An arginine in a target loop, next to a glutamine, was the most distinctive residue of this site on a MaoC/PaaZ C-terminal domain-containing protein from Virgibacillus. The binder was a nanobody, numbered sequentially here. All structures and changes in binding were computed, not measured.

Target: MKFHEFTVDDTFFTDEVHMTKEKIIEFAQAYDPQFLHTDEEAAKEGPYGSITASSFHVLIAVWSEFIKMDILGEDSRGSLGVDKIQWQGPVRPGDTLTGIFKVINIKEITDKTRGIVSLEATILNQRGQEVVKGKIEVFAAV

Starting nanobody: EVQLVESGGGVVQPGGSLRLSCVASRISVRILFIAWYRQTPGNQRDWLATITKGGSTDYADSVKGRFTVSRDNAKNTVYLQMNSLRPEDTALYYCRDLQNNYWGQGTLVTVSS

Folding the sequences together gives this model.
């Protein structure tokens, strides 16, 4: 979709992501090696009573499903950033996640080759609980 | 747009059973990712059970062992089998499509002696 094809309140629903223990540990060992995400025995004594996924893993895994929807596709012109990301709940081994990406703002900029699309990202678990909420700003081609 | 319709609610004695149905329309044959909820007046909707696209099931502690979620993909239908019903199970029961974030309109279950 090009910049002018986006409308505020446009909403995109991702396919599901299955968060296996093996994937949780593998990601965390490489990118977020906190004991809460890598060490099952130590994590039992932690604040969540079990191993949990890195919150960055949760965000990236669902973002990958959004990218696979090819909404921006060849019209992608990079990203401005993320804002007010909140980790609202733990993700445990066996959890299944989905993402809701809603256009909340559209902004023209002086760079006439692209515009800013602001997406509100909401990630739900299989119980319908919000585990991540935030704003992601992307550039779309004009 | 997915449209969800719950059915199978009614009045039942304590210890009885009911089977609720959640039928998805507009979509031809597909694998449904459905959660069941219930709501009493003045309270938020409580999660009860989920069946994922992969067929995994999860249950709230309050219903585990009494309620069973299952799916018939050929009919675009998810079921909630409710056994050993108690007066506290009296509520409006909803299904929710977790992929598309759609809710049904609800079906009333009343458990009374």
């Amino acid at each position: 979709m090009k910049f002018h094809e986006f409308t505020v309140d446009d909403t995109f629903f991702t396919d599901e992501v299955h968060m296996t223990k093996e994937k949780i540990i593998e990601f965390a060992q490489a990118y977020d090696p906190q004991f809460l995400h890598t060490d099952e025995e130590a994590a039992k004594e932690g604040p969540y009573g079990s191993i949990t996924a890195s919150s960055f893993h949760v965000l990236i895994a669902v973002w990958s499903e959004f990218i696979k929807m090819d909404i921006l596709g060849e019209d992608s012109r990079g990203s401005l950033g993320v804002d007010k990301i909140q980790w609202q709940g733990p993700v445990r081994p066996g959890d299944t996640l989905t993402g809701i990406f809603k256009v909340i703002n559209i902004k023209e900029i002086t760079d006439k080759t692209r515009g800013i699309v602001s997406l509100e990202a909401t990630i739900l678990n299989q119980r319908g609980q919000e585990v991540v909420k935030g704003k992601i700003e992307v550039f779309a081609a004009v | 747009e997915v449209q969800l319709v719950e059915s199978g609610g009614g009045v039942v004695q304590p210890g009885g059973s009911l089977r609720l149905s959640c039928v998805a329309s507009r979509i031809s044959v597909r694998i449904l990712f459905i959660a069941w909820y219930r709501q009493t007046p003045g309270n938020q909707r409580d999660w009860l059970a989920t069946i994922t696209k992969g067929g995994s099931t999860d249950y709230a502690d309050s219903v585990k062992g009494r309620f069973t979620v299952s799916r018939d993909n050929a009919k675009n239908t998810v079921y909630l089998q409710m056994n050993s019903l108690r007066p506290e199970d009296t509520a409006l029961y909803y299904c929710r499509d977790l992929q598309n974030n759609y809710w049904g309109q609800g079906t009333l279950v009343t458990v009374s002696s």

That arginine, Arg127, met the binder's Tyr37, Trp47 and Asp58, while its neighbour Gln126 hydrogen-bonded to Thr50 and Asp58. The site continued across target strands bearing Phe13, Thr96, Thr98 and Ile100 to the acidic Asp15 and Glu16.

Round 1 combined F33N, L98F and N101Q, and the modelled complex weakened. In the binder, Phe33 of CDR1 had rested on target Glu16, Thr96, Thr98 and Gln126, while Leu98 and Asn101 of CDR3 had lain against Gln126 and Ile100, respectively. The variant could not be placed reliably, and no single substitution could be blamed.

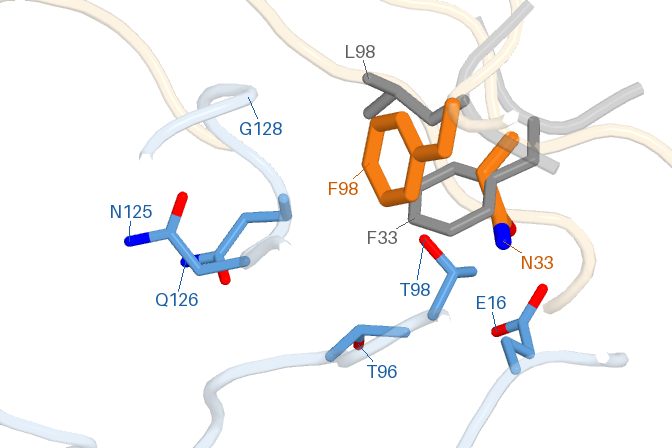
L98F and F33N on the earlier pose near Glu16, Thr98 and Gln126, with old side chains gray, new ones orange and target residues blue. Only one of the repeated predictions is pictured each time, with dashes for its possible hydrogen bonds; the text follows the consensus of the predictions, so the two can differ.

Round 2 made T50P, K53D and R96K, which were predicted to lower affinity. In CDR2, Thr50 had bonded to the target's Gln126 backbone and Lys53 had paired with Asp15; binder Arg96 only grazed the target. No dependable pose emerged. Aspartate facing an acidic loop, or proline distorting a strand, could explain that.

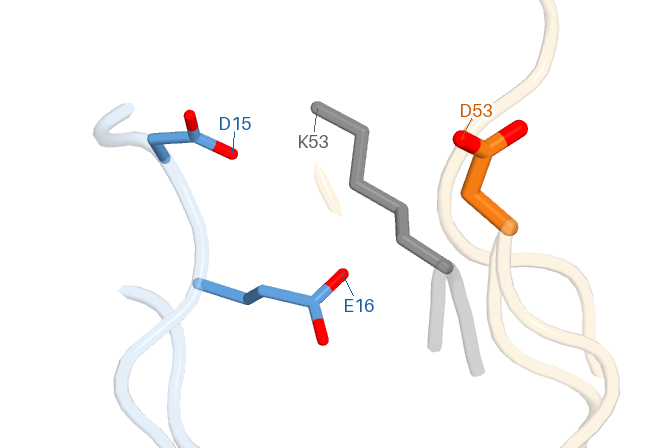
K53D on the earlier pose, beside target Asp15 and Glu16.

In round 3, G54Y, R96L and L98I together hindered predicted binding. Binder Gly54 had brushed target Glu16, Arg96 had brushed Leu124 and Gly128, and Leu98's backbone had bonded to Thr98. With the variant's position uncertain, the cause stayed open.

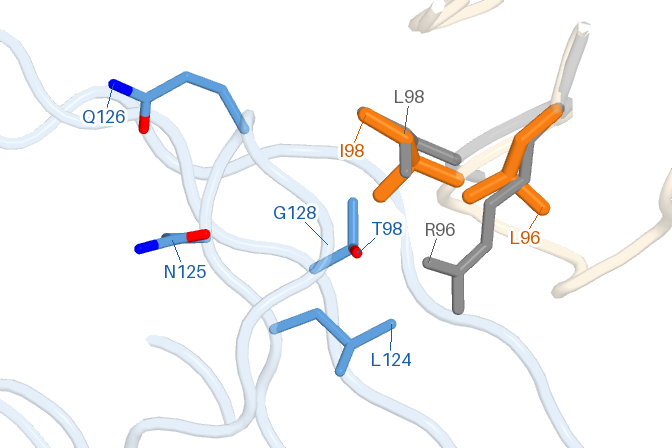
L98I and R96L on the earlier pose, near target Thr98, Leu124 and Gly128.

Round 4 tried F33T alone, and computed binding went down, with no convincing pose. A small, polar threonine presumably could not cover the target surface that the ring had spanned from Glu16 to Gln126.

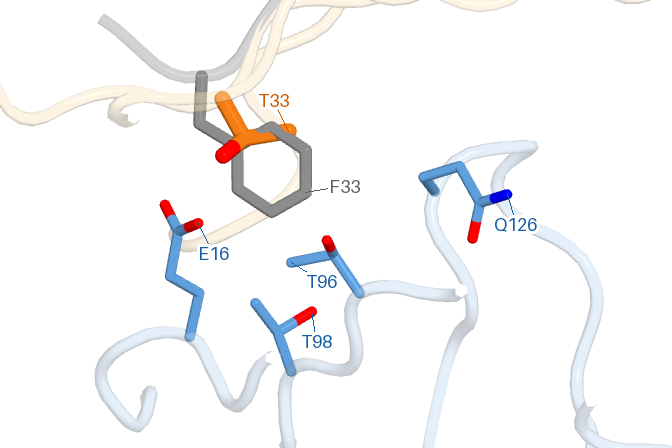
F33T on the earlier pose, among target Glu16, Thr96, Thr98 and Gln126.

Following G54F in round 5, predicted binding was reduced. The binder's glycine had hardly reached target Glu16, and the variant found no reliable placement. An uncharged aromatic ring, as with the earlier tyrosine, may have been a poor partner for this acidic loop.

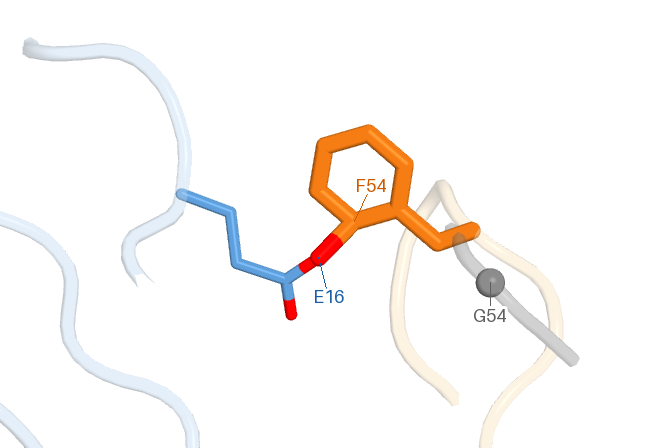
G54F beside target Glu16.

In round 6, the F33Y, A35T and N100W variant was predicted to bind worse than the current lead, still the starting design. Besides adding a hydroxyl to the binder's Phe33 ring, it enlarged Ala35 and Asn100, which had skimmed target Gln126 and Phe13, respectively. Crowding was conceivable, but there was no trustworthy pose to show it.

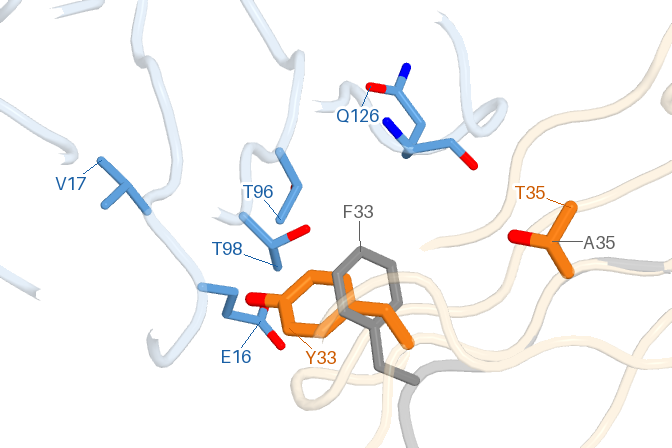
F33Y and A35T on the earlier pose, near target Glu16, Thr98 and Gln126.

Round 7 introduced G54R, and the modelled complex strengthened, making this the current lead. Unlike the glycine, binder Arg54 packed against target Glu16, bonded to it through its own backbone, and took over the Asp15 salt bridge from Lys53. Thr52 also gained a hydrogen bond to Glu16. Since phenylalanine had fared worse here, positive charge probably mattered more than bulk.

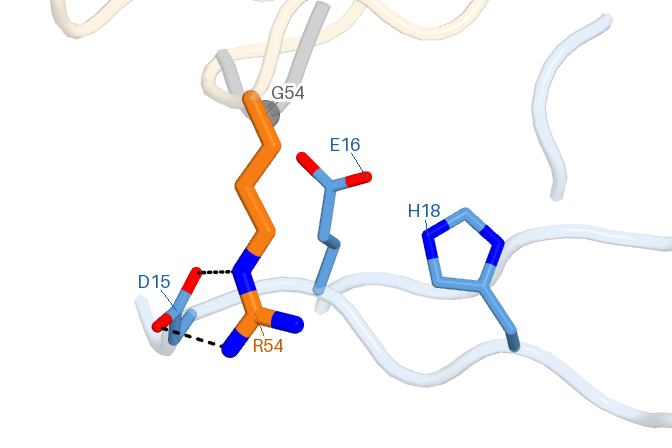
G54R near target Asp15, Glu16 and His18, with the old binder laid onto the new pose.

In round 8, N100R in CDR3 was predicted to raise affinity greatly, and it was kept. Both the asparagine and the arginine packed on target Phe13. Elsewhere, binder Phe33 regained its contact with Gln126, and Lys53 and Arg54 engaged Glu16 more fully. Arginine can lie favorably over an aromatic ring, but the contacts did not clearly explain so large an effect.

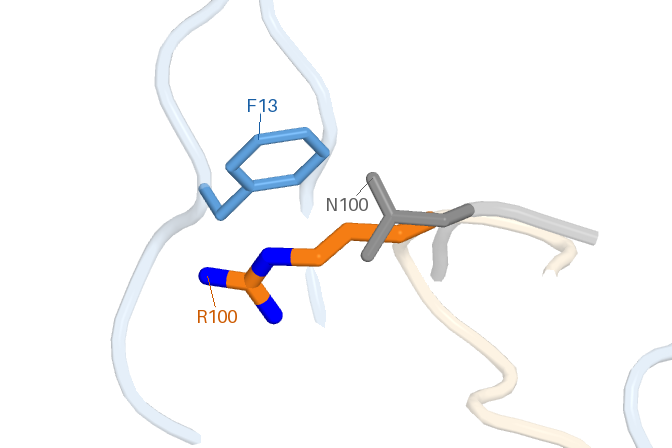
N100R beside target Phe13.

D58R, in round 9, severely hindered predicted binding and left no credible pose. The binder's aspartate had hydrogen-bonded to target Gln126 and formed a salt bridge with Arg127. Reversing its charge probably turned that attraction into repulsion.

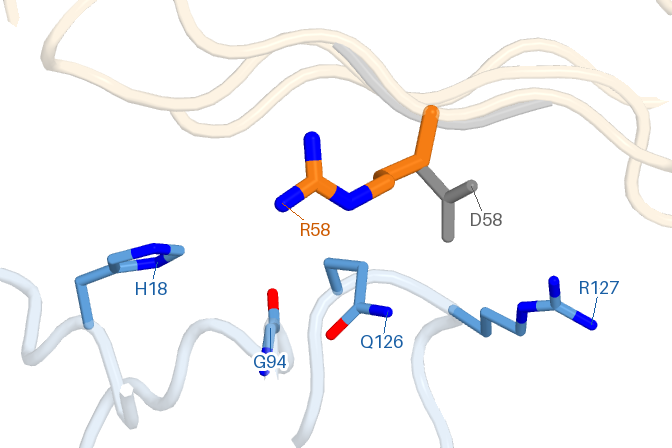
D58R on the earlier pose, near target Gln126 and Arg127.

With T52I in round 10, computed binding moved downward. Isoleucine still packed on target Thr96 but lacked the hydroxyl for bonding to Glu16. Binder Phe33 also slipped off Thr96 and Gln126. A restored salt bridge from Lys53 to Asp15 apparently did not compensate.

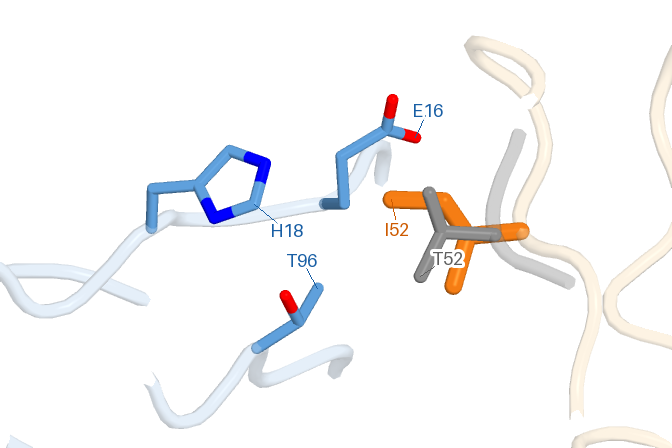
T52I near target Glu16 and Thr96.

Following S56G, T57I and Q99E in round 11, predicted binding was enhanced, and all three entered the current lead. Binder positions 56 and 57 made no lasting target contact before or after. In CDR3, Gln99 had packed on target Phe13 and Thr98 and bonded to the backbones of Thr14 and Gly99. Glu99 kept the packing, extended it to Ile100, and bonded to Thr98 instead. Some CDR2 contacts with Glu16 were lost, and the gain could not be assigned to any one substitution.

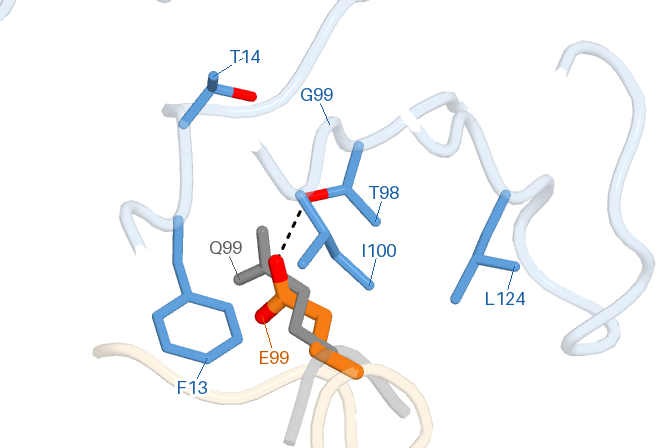
Q99E near target Phe13, Thr98 and Ile100.

In round 12, the L98I variant was predicted to bind about as well as the current lead, so leucine stayed. Isoleucine kept the contact with target Gly128 and added Arg127, suggesting that either shape fitted.

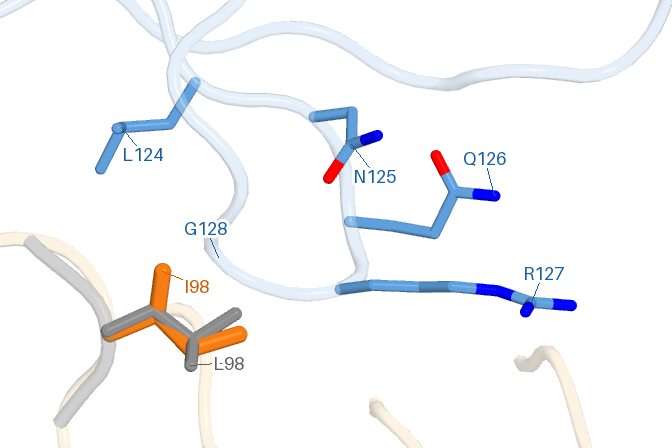
L98I beside target Arg127 and Gly128.

Round 13 made T52K, and the modelled complex weakened sharply. Lysine bonded to target Thr96 instead of Glu16, binder Phe33 lost its packing on both, and Arg54 lost its backbone bond to Glu16. The longer side chain seemed to unsettle its neighbours, even though its charge might have suited the acidic loop.

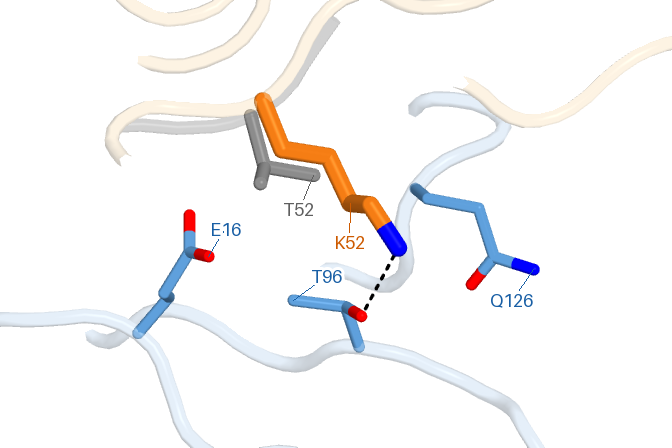
T52K near target Glu16, Thr96 and Gln126.

Round 14 combined K53R, G56T and L98I, which lowered predicted affinity. Binder Arg53 reproduced the lysine's bonds to target Thr14, Glu16 and Thr98, Thr56 just reached Glu16 and Thr96, and Ile98 again added Arg127. However, binder Asp58 lost its salt bridge, Phe33 left Gln126, and Glu99 left Ile100. Since L98I alone had been neutral, suspicion fell on the other substitutions or the combination.

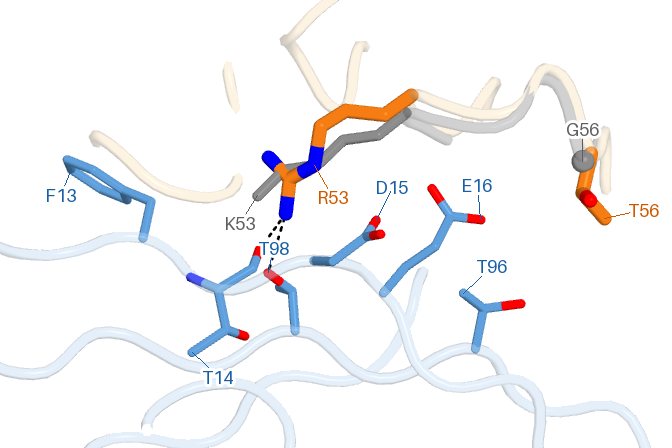
K53R and G56T near target Thr14, Glu16, Thr96 and Thr98.

S28P, in round 15, was roughly neutral for predicted binding and was not kept. Neither serine nor proline at this CDR1 position made steady contact with the target.

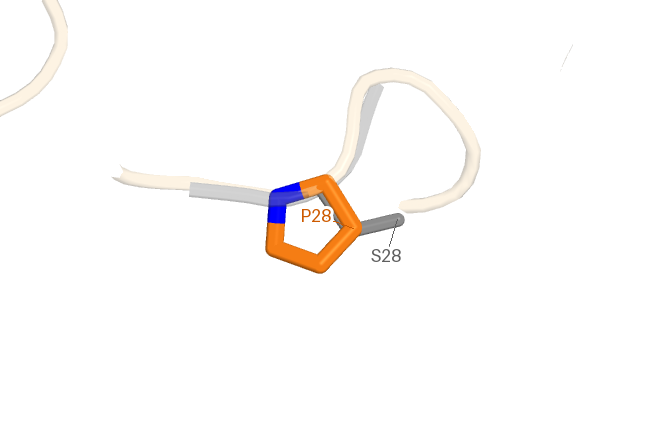
S28P, with no target residue close enough to be drawn.

Round 16 brought F33V, G56T and L98I together, and computed binding declined. In place of the ring's broad contact, binder Val33 only grazed target Thr98. Thr56 brushed Glu16, and Ile98 added Gln126. The lost ring was a plausible cause, but the salt bridge from binder Asp58 to Arg127 also vanished, as in the other variant carrying G56T.

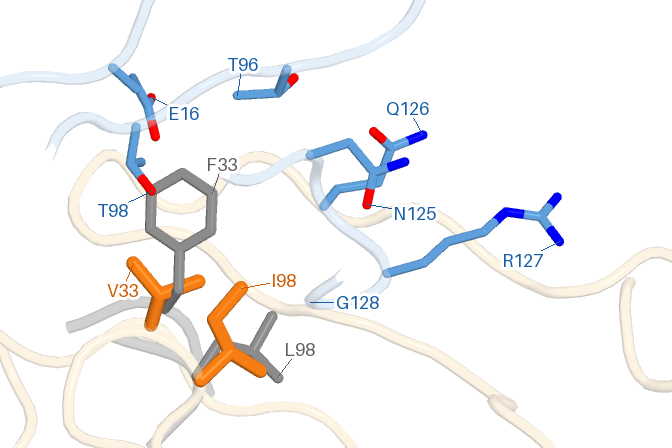
L98I and F33V near target Thr98, Gln126 and Gly128.

Following T52N in round 17, predicted binding was greatly reduced, with no reliable pose. The binder's threonine had both bonded to target Glu16 and packed on Thr96. Taken with isoleucine and lysine, this suggested that neither polarity nor a branched shape alone was enough.

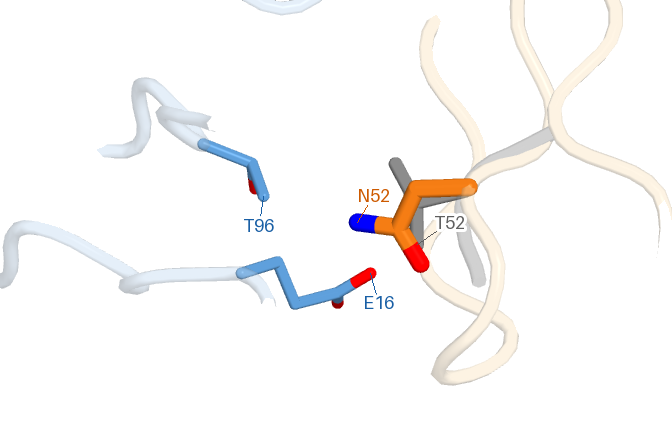
T52N on the earlier pose, near target Glu16 and Thr96.

The best design was the one from round 11, carrying G54R, S56G, T57I, Q99E and N100R. It had a confidently modelled interface and was predicted to bind far better than the start.

Final nanobody: EVQLVESGGGVVQPGGSLRLSCVASRISVRILFIAWYRQTPGNQRDWLATITKRGGIDYADSVKGRFTVSRDNAKNTVYLQMNSLRPEDTALYYCRDLERNYWGQGTLVTVSS

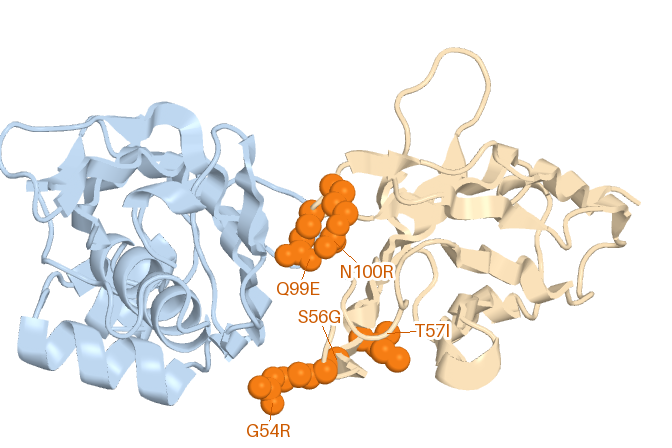
The final complex, with the target pale blue, the binder pale orange and the side chains that differ from the start as orange spheres.

The predictions favored a binder that matched the charges at both ends of the site: Arg54, alongside Lys53, at the target's Asp15–Glu16 loop, and Asp58 against Arg127. Between them, they favored the broad ring of binder Phe33 over target Thr96 and Thr98, with a compact threonine at 52 bonding to Glu16. Target Phe13 was best met by binder Arg100, with Glu99 beside it, although that glutamate was never tested alone. Binder Tyr37 and Trp47, also untested, and Thr50 held the Gln126–Arg127 loop, while position 98 accepted leucine or isoleucine. The predictions argued against shrinking residue 33, replacing Thr52, placing an aromatic ring at 54 and putting a positive charge at 58.